Side-chain replacements in a nanobody against futalosine hydrolase

The target is futalosine hydrolase, an enzyme of bacterial menaquinone biosynthesis, here from the Terrabacteria group; the sequence may represent a single domain.

Target sequence: MNLLVVTAVQAELDALGVDGLVGGVGPVAAAVSTAMALGSGTYDLVLSTGLAGGFAGRAPIGSIVVADTVRWADLGADTDEGFLDLAGLGLAGGDVLASPGGRWVTDALDLPVLTGEILTLSTMTGTDRRGAELASVHPSAVAEAMEGYGVAWAAQAAGVPWAELRAISNLVGRRDRSAWNIPLAFESLRTAVAALVRATVDS

The binder is a nanobody of 113 residues, numbered sequentially along the chain rather than by an antibody scheme.

Starting design: DVQLQASGGGSVQAGGSLRLSCVASQNISIFLIVGWYRQVPGSQRERVALIFGDDPFYAGSVEGRFTISRDNAKNSIYLQMNNLKPEDSAVYYCRAARKKEYWGQGTQVTVSS

Predicted complex (target, then binder):
Amino acid sequence: MNLLVVTAVQAELDALGVDGLVGGVGPVAAAVSTAMALGSGTYDLVLSTGLAGGFAGRAPIGSIVVADTVRWADLGADTDEGFLDLAGLGLAGGDVLASPGGRWVTDALDLPVLTGEILTLSTMTGTDRRGAELASVHPSAVAEAMEGYGVAWAAQAAGVPWAELRAISNLVGRRDRSAWNIPLAFESLRTAVAALVRATVDS
Amino acid sequence: DVQLQASGGGSVQAGGSLRLSCVASQNISIFLIVGWYRQVPGSQRERVALIFGDDPFYAGSVEGRFTISRDNAKNSIYLQMNNLKPEDSAVYYCRAARKKEYWGQGTQVTVSS
């Protein structure tokens, strides 16, 4: 099985110690980089991976989350009555993508994982008020990051299955870097991705 | 060891149809990936269609014209090719994979204008 591993930054890819693509930060850079890689290679699965923020009570620091769905959660209109997604604007859908590879990833890992929706945001949450709003509007959301929808869209456009796997470095809410645990998250991420790569490589 | 035997290729005029078959020597239900790939001499082998778990995926050049299917009871993988074009001419290879991958021997498809 030919796996394309995509991270946002070199530090994430270096921490994994596997071959992969540094796709860039945010959904646009990730989508373009992934699409270009898929145009120049043959892959069976695209894995979007890296660190993420976990929703309190849903994904604790150090845990591994695998997306059932990926949502571009800030694609819409911010109004005085609340956020309107594409459906609320009367536009065709496409802001939510079901992961064709998510079940395979969770089954291939021989370790505890959490599943649910991973939000893609162009503006990461840095306040408790915004975190609570996202948690209320998206009761199935377990994590937020910046790239997953971009990678997923590029893979779908190329007709290649995809998955998103994240390790939780911090809780969603007020930005308090003293409460983050990046080393623990990278250890969890490396363990999970190594297990997944072994599951794709046939001896 | 798993052996895959591809068949159903042949010559057809543009706009025609062919159905490729690939029979496995063992139960194909254990494979995560089954697929069809094609190669023109001097080019890299390209993905035409695959099934990942239960879901089909297609190259953009064949979407809407080709249909991949799997029949686990018959240990068979199929590619229904409709509205064939001269650019579809190639050797078509079936594949089955989980940890290890297996390839069919290929079947020639020739589409004349």

The site on the target brings together the N-terminal M1, loop residue D44, strand residue L45, the mostly helical stretch from P100 to W104, the segment from A158 to P161, and the C-terminal tail. All structures and outcomes here are computed, so they are plausible estimates rather than measurements. Each step makes one replacement in the parent, the best design up to that point.

1. I33Y against the parent: the predicted advantage in binding goes to the parent, which is kept. In CDR1, I33 rests against target M1 and D44. The tyrosine variant cannot be placed reliably, so its contacts are unknown, but the ring may be too bulky for this space.

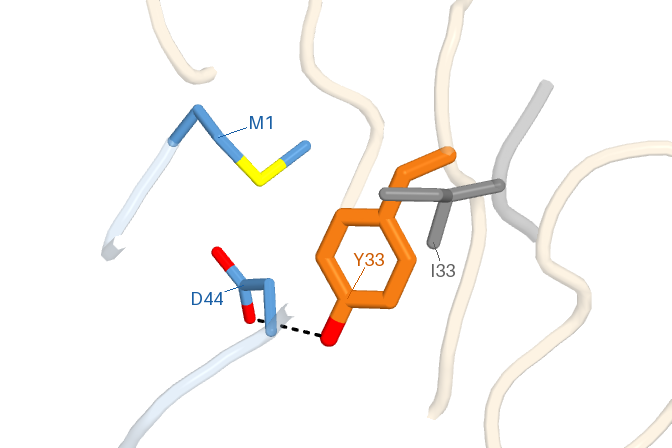
I33Y near target M1 and D44, with the old side chain gray, the new one orange and target residues blue. Here and below, any dashes link polar atoms that lie close in one sampled model; the text counts only contacts that most of the models share.

2. With F52Y, modelled binding deteriorates, and the parent stands. The CDR2 residue F52 lies among target L45, G101, W104 and P161, a largely nonpolar patch. The variant has no dependable pose; plausibly the added hydroxyl finds neither room nor a partner there.

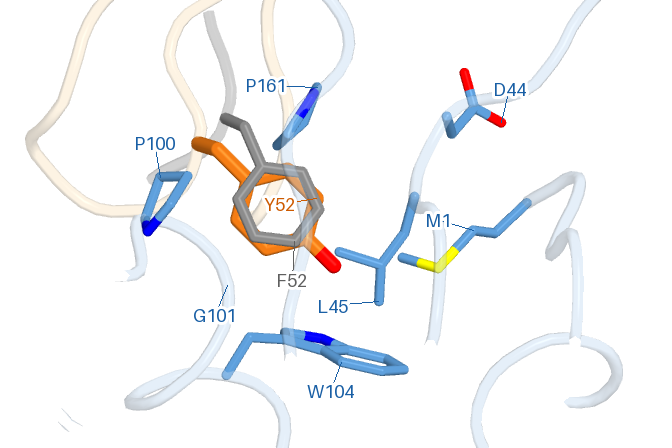
F52Y with the surrounding target residues, including L45, G101, W104 and P161.

3. Computationally, the binder carrying R98G compares favorably with the parent and takes its place. In CDR3, R98 only grazes target M1 and A199, and the glycine makes no persistent contact in this model. The contacts do not explain the gain, though shedding a long, little-used side chain may help the loop settle.

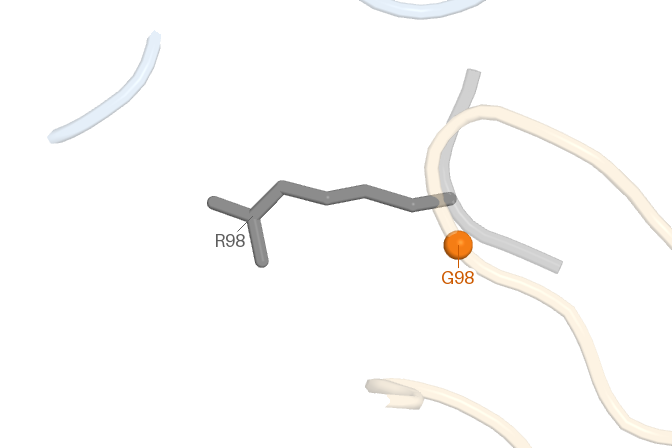
R98G, with no target residue near enough to be drawn.

4. Upon F52L, the complex is predicted to form far less readily, and phenylalanine is retained. In this parent, F52 meets target L45, W104 and P161, whereas the leucine variant yields no trustworthy pose. Leucine is also hydrophobic, so the patch seems to need the shape of the flat ring as well.

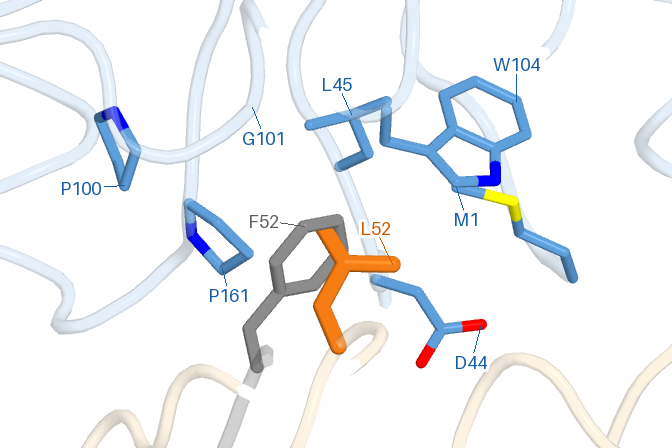
F52L amid target residues including L45, W104 and P161.

5. G53E against the parent: a large predicted advantage to the variant, which becomes the new parent. Glycine at this CDR2 position has no lasting contact, while glutamate forms a salt bridge with target R103. Reaching this helix residue probably outweighs the loss of packing between the binder's framework R47 and target G159.

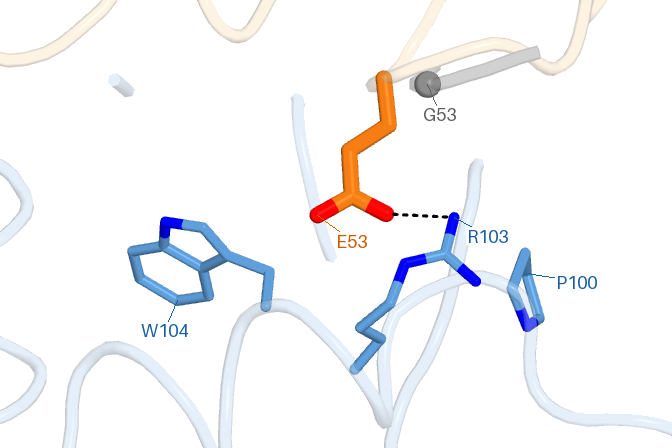
G53E beside target P100, R103 and W104.

6. With L50M, computed binding improves, and the replacement is carried forward. L50, in CDR2, lies against target P161; methionine keeps that contact and also reaches D44. Its longer, flexible chain likely fills the space between them more fully.

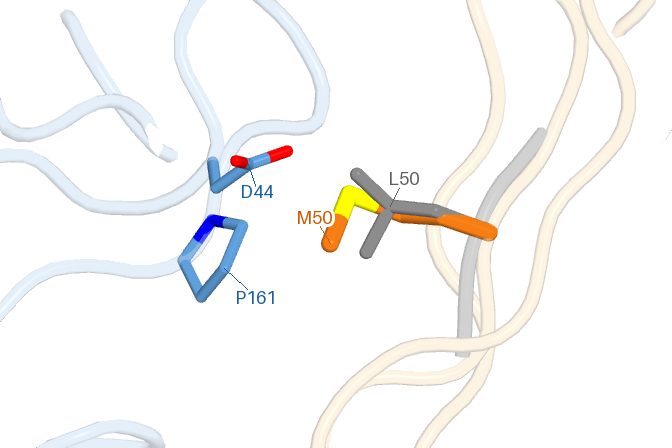
L50M with target D44 and P161.

7. The binder carrying D55E is calculated to bind comparably to the parent, so aspartate stays. Either acid at this CDR2 position merely brushes target P100, and the extra length finds no new partner.

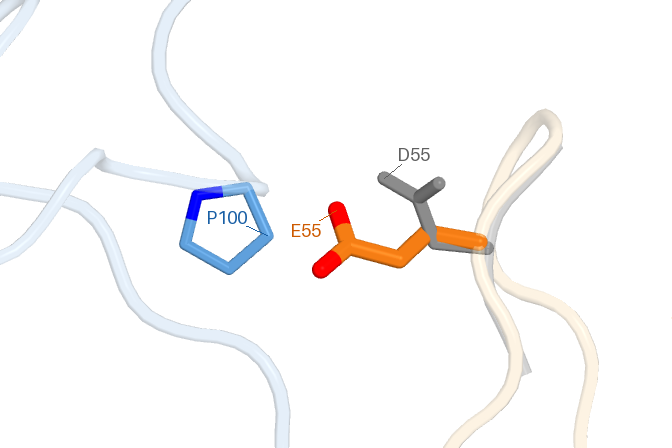
D55E near target P100.

8. Upon K99Q, the modelled complex forms less readily, and the parent is kept. In CDR3, K99 now lies along target A199 and V201 and makes a backbone-to-backbone hydrogen bond with D202. Glutamine only skims V201 and D202, and the backbone bond that binder G98 makes with target M1 in this parent also disappears. Lysine's long aliphatic stem may be what holds the loop against the tail.

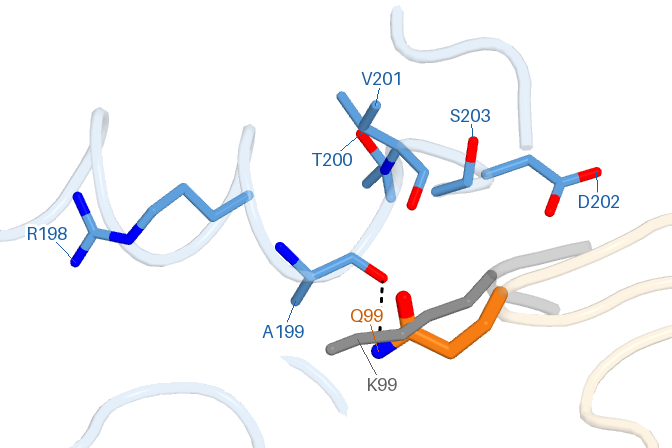
K99Q alongside target residues R198 to S203.

9. F52Q against the parent: predicted binding strongly favors the parent, which remains. The ring's contacts with target L45, G101, W104 and P161 give way to an uncertain pose. A polar amide is presumably a poor substitute on this nonpolar surface.

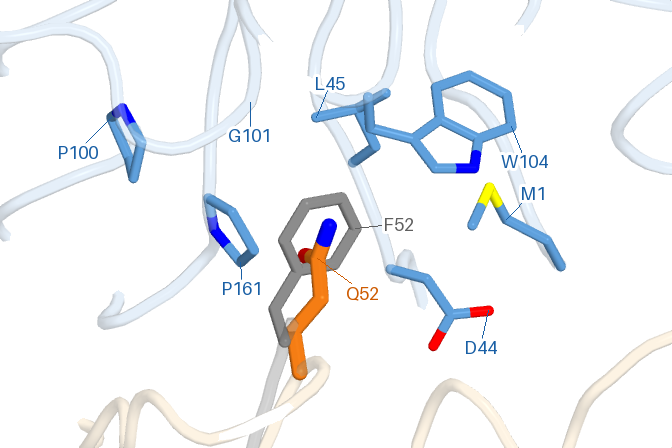
F52Q with nearby target residues, among them L45, G101, W104 and P161.

10. With I33V, expected binding weakens, and isoleucine stays. Valine, one carbon smaller, still meets target D44 but no longer reaches M1. Taken with the tyrosine result, this suggests a space closely matched to isoleucine.

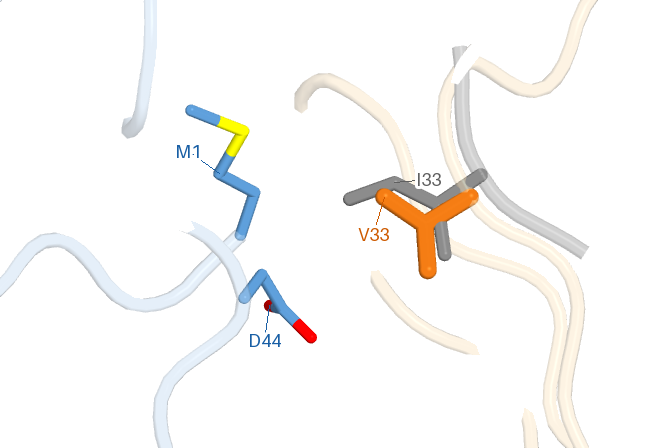
I33V next to target M1 and D44.

11. Computationally, the binder carrying K99S binds less well than the parent and is set aside. Serine gives up lysine's packing with target A199 and V201 and the backbone bond to D202, leaving glancing contacts from V201 to S203. The bond thus seems to depend on the side chain for its positioning.

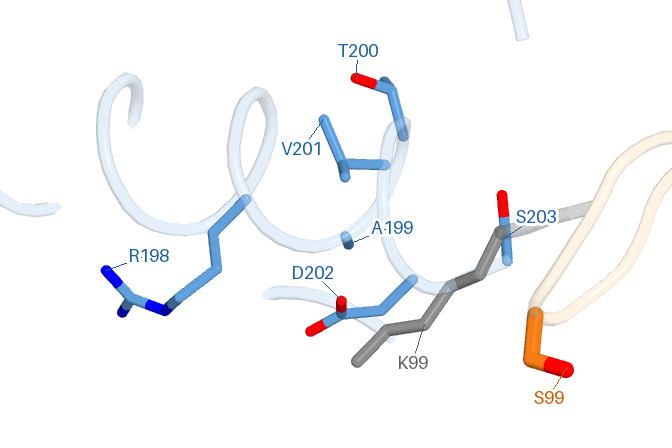
K99S by the target's tail, R198 to S203.

12. Upon K99T, the complex is predicted to form less readily, so lysine is retained. Threonine rests against target D202 but lacks the backbone bond to it and the packing with A199 and V201. The G98 bond to target M1 is also lost, and a new hydrogen bond from binder E53 to the backbone of target W104 evidently does not compensate.

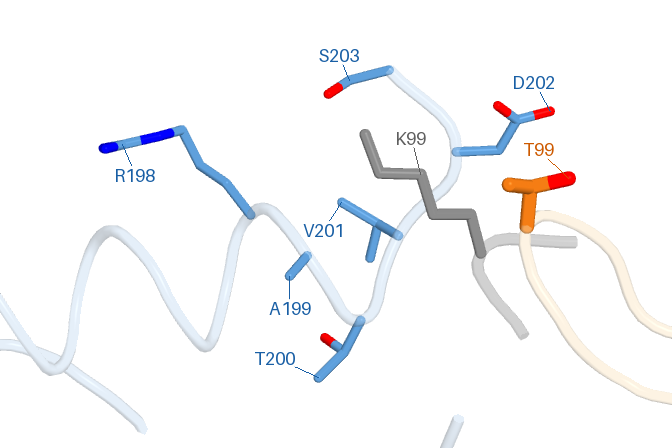
K99T with target residues R198 to S203.

13. G98S against the parent: a predicted tie, and glycine stays. Serine trades the backbone hydrogen bond with target M1 for faint contacts with M1 and T200. That bond appears dispensable, and smallness may be what gives both residues their edge over arginine.

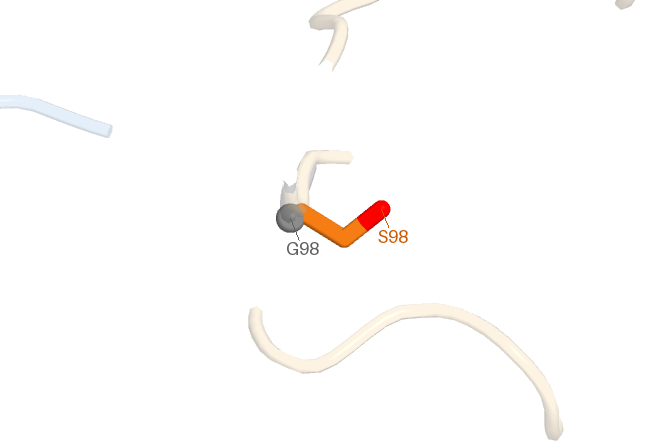
G98S, with no target residue within drawing range.

14. With F57S, modelled binding deteriorates sharply, and the parent stands. In CDR2, F57 covers target P100, G159, V160 and P161. Serine touches only G159, hydrogen bonding to its backbone; elsewhere, binder R47 regains packing with G159 and binder F52 loses target G101. The new contacts apparently cannot replace the ring's broad nonpolar cover.

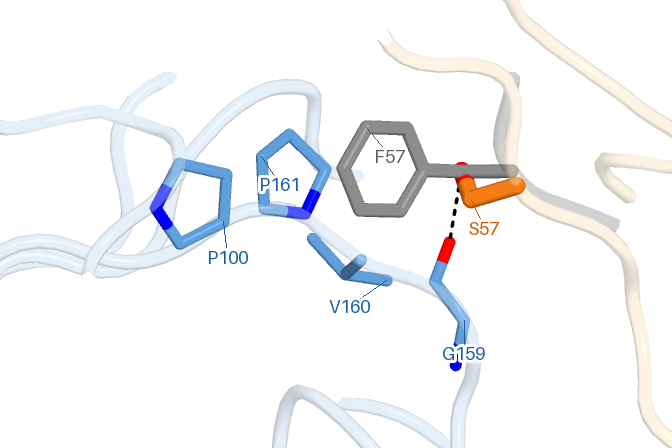
F57S near target P100, G159, V160 and P161.

15. The binder carrying E53M is computed to bind about as well as the parent, which keeps its glutamate. Methionine exchanges the salt bridge with target R103 for packing against R103 and W104. The gain over glycine therefore seems to come from reaching this helix, whether by charge pairing or by nonpolar contact.

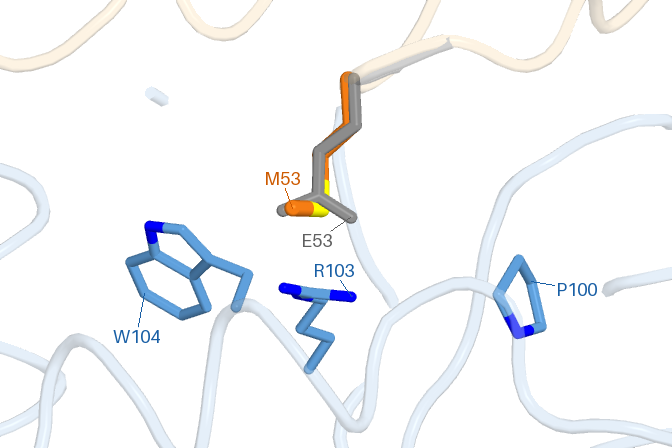
E53M with target P100, R103 and W104.

16. Upon D54E, the complex is expected to form as readily as before, and the parent is unchanged. In CDR2, D54 has only marginal contact with target R103, and glutamate has no stable contact at all. Neither acid appears to contribute much, despite the nearby positive charge.

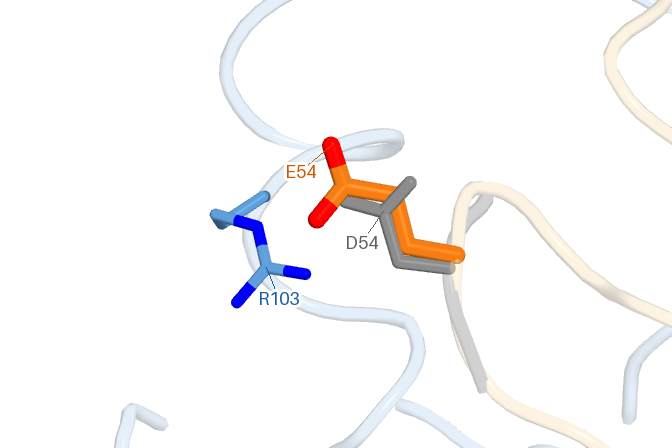
D54E near target R103.

17. F57D against the parent: a large predicted advantage to the parent, and phenylalanine stays. The ring spans target P100 and G159 to P161, whereas the aspartate variant has no reliable placement. As with serine, the loss of nonpolar cover is the likely cause, perhaps compounded by the cost of burying a charge.

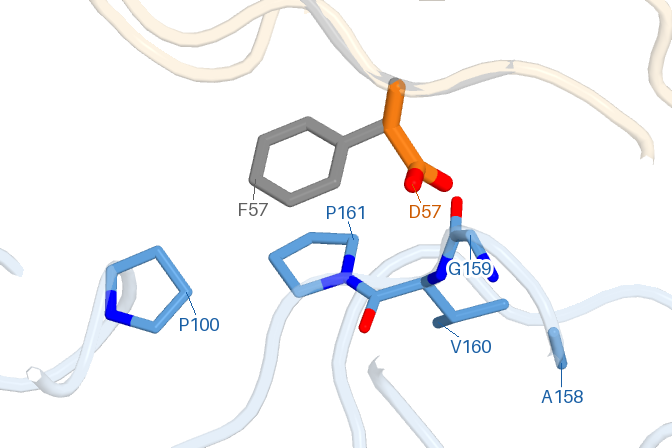
F57D, superposed on the parent's pose, with target P100 and A158 to P161.

The best design combines R98G, G53E and L50M. It is predicted to bind far better than the starting design, and its interface is modelled with confidence.

Final design: DVQLQASGGGSVQAGGSLRLSCVASQNISIFLIVGWYRQVPGSQRERVAMIFEDDPFYAGSVEGRFTISRDNAKNSIYLQMNNLKPEDSAVYYCRAAGKKEYWGQGTQVTVSS

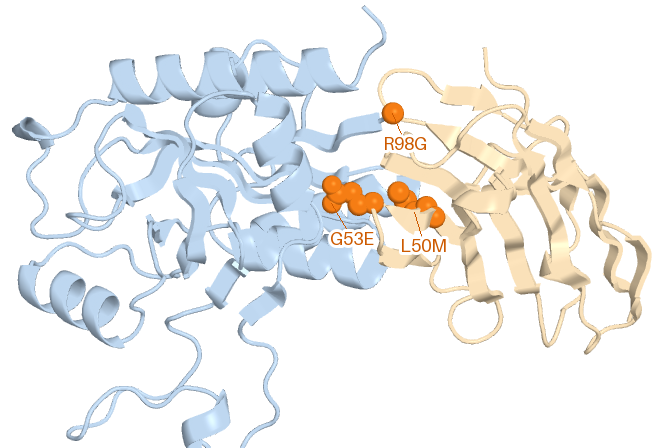
The whole final complex, with the target pale blue, the binder pale orange and the side chains that differ from the start as orange spheres.

Against this target, the predictions favor a nonpolar core in CDR2, with F52 on the patch around target L45 and W104, and F57 across target P100 and G159 to P161. Beside them, methionine at binder position 50 and isoleucine at 33 fit around target D44, reaching P161 and M1 respectively. Position 53 does best with a side chain long enough to meet target R103, either glutamate or methionine. In CDR3, a small residue suits position 98, and lysine at 99 follows the target's tail. The modelled interface also includes binder L32 against target M1 and W104, hydrogen bonds from binder R47 to the backbone of target A158 and G159, and salt bridges from binder R95 to target D44 and from binder K100 to target D202, though none of these is tested by replacement.

The predictions disfavor small polar or acidic residues at 57, shorter polar residues at 99, arginine at 98, glycine at 53, and even close relatives of phenylalanine at 52 or isoleucine at 33. Lengthening the acids at 54 and 55 brings no predicted benefit.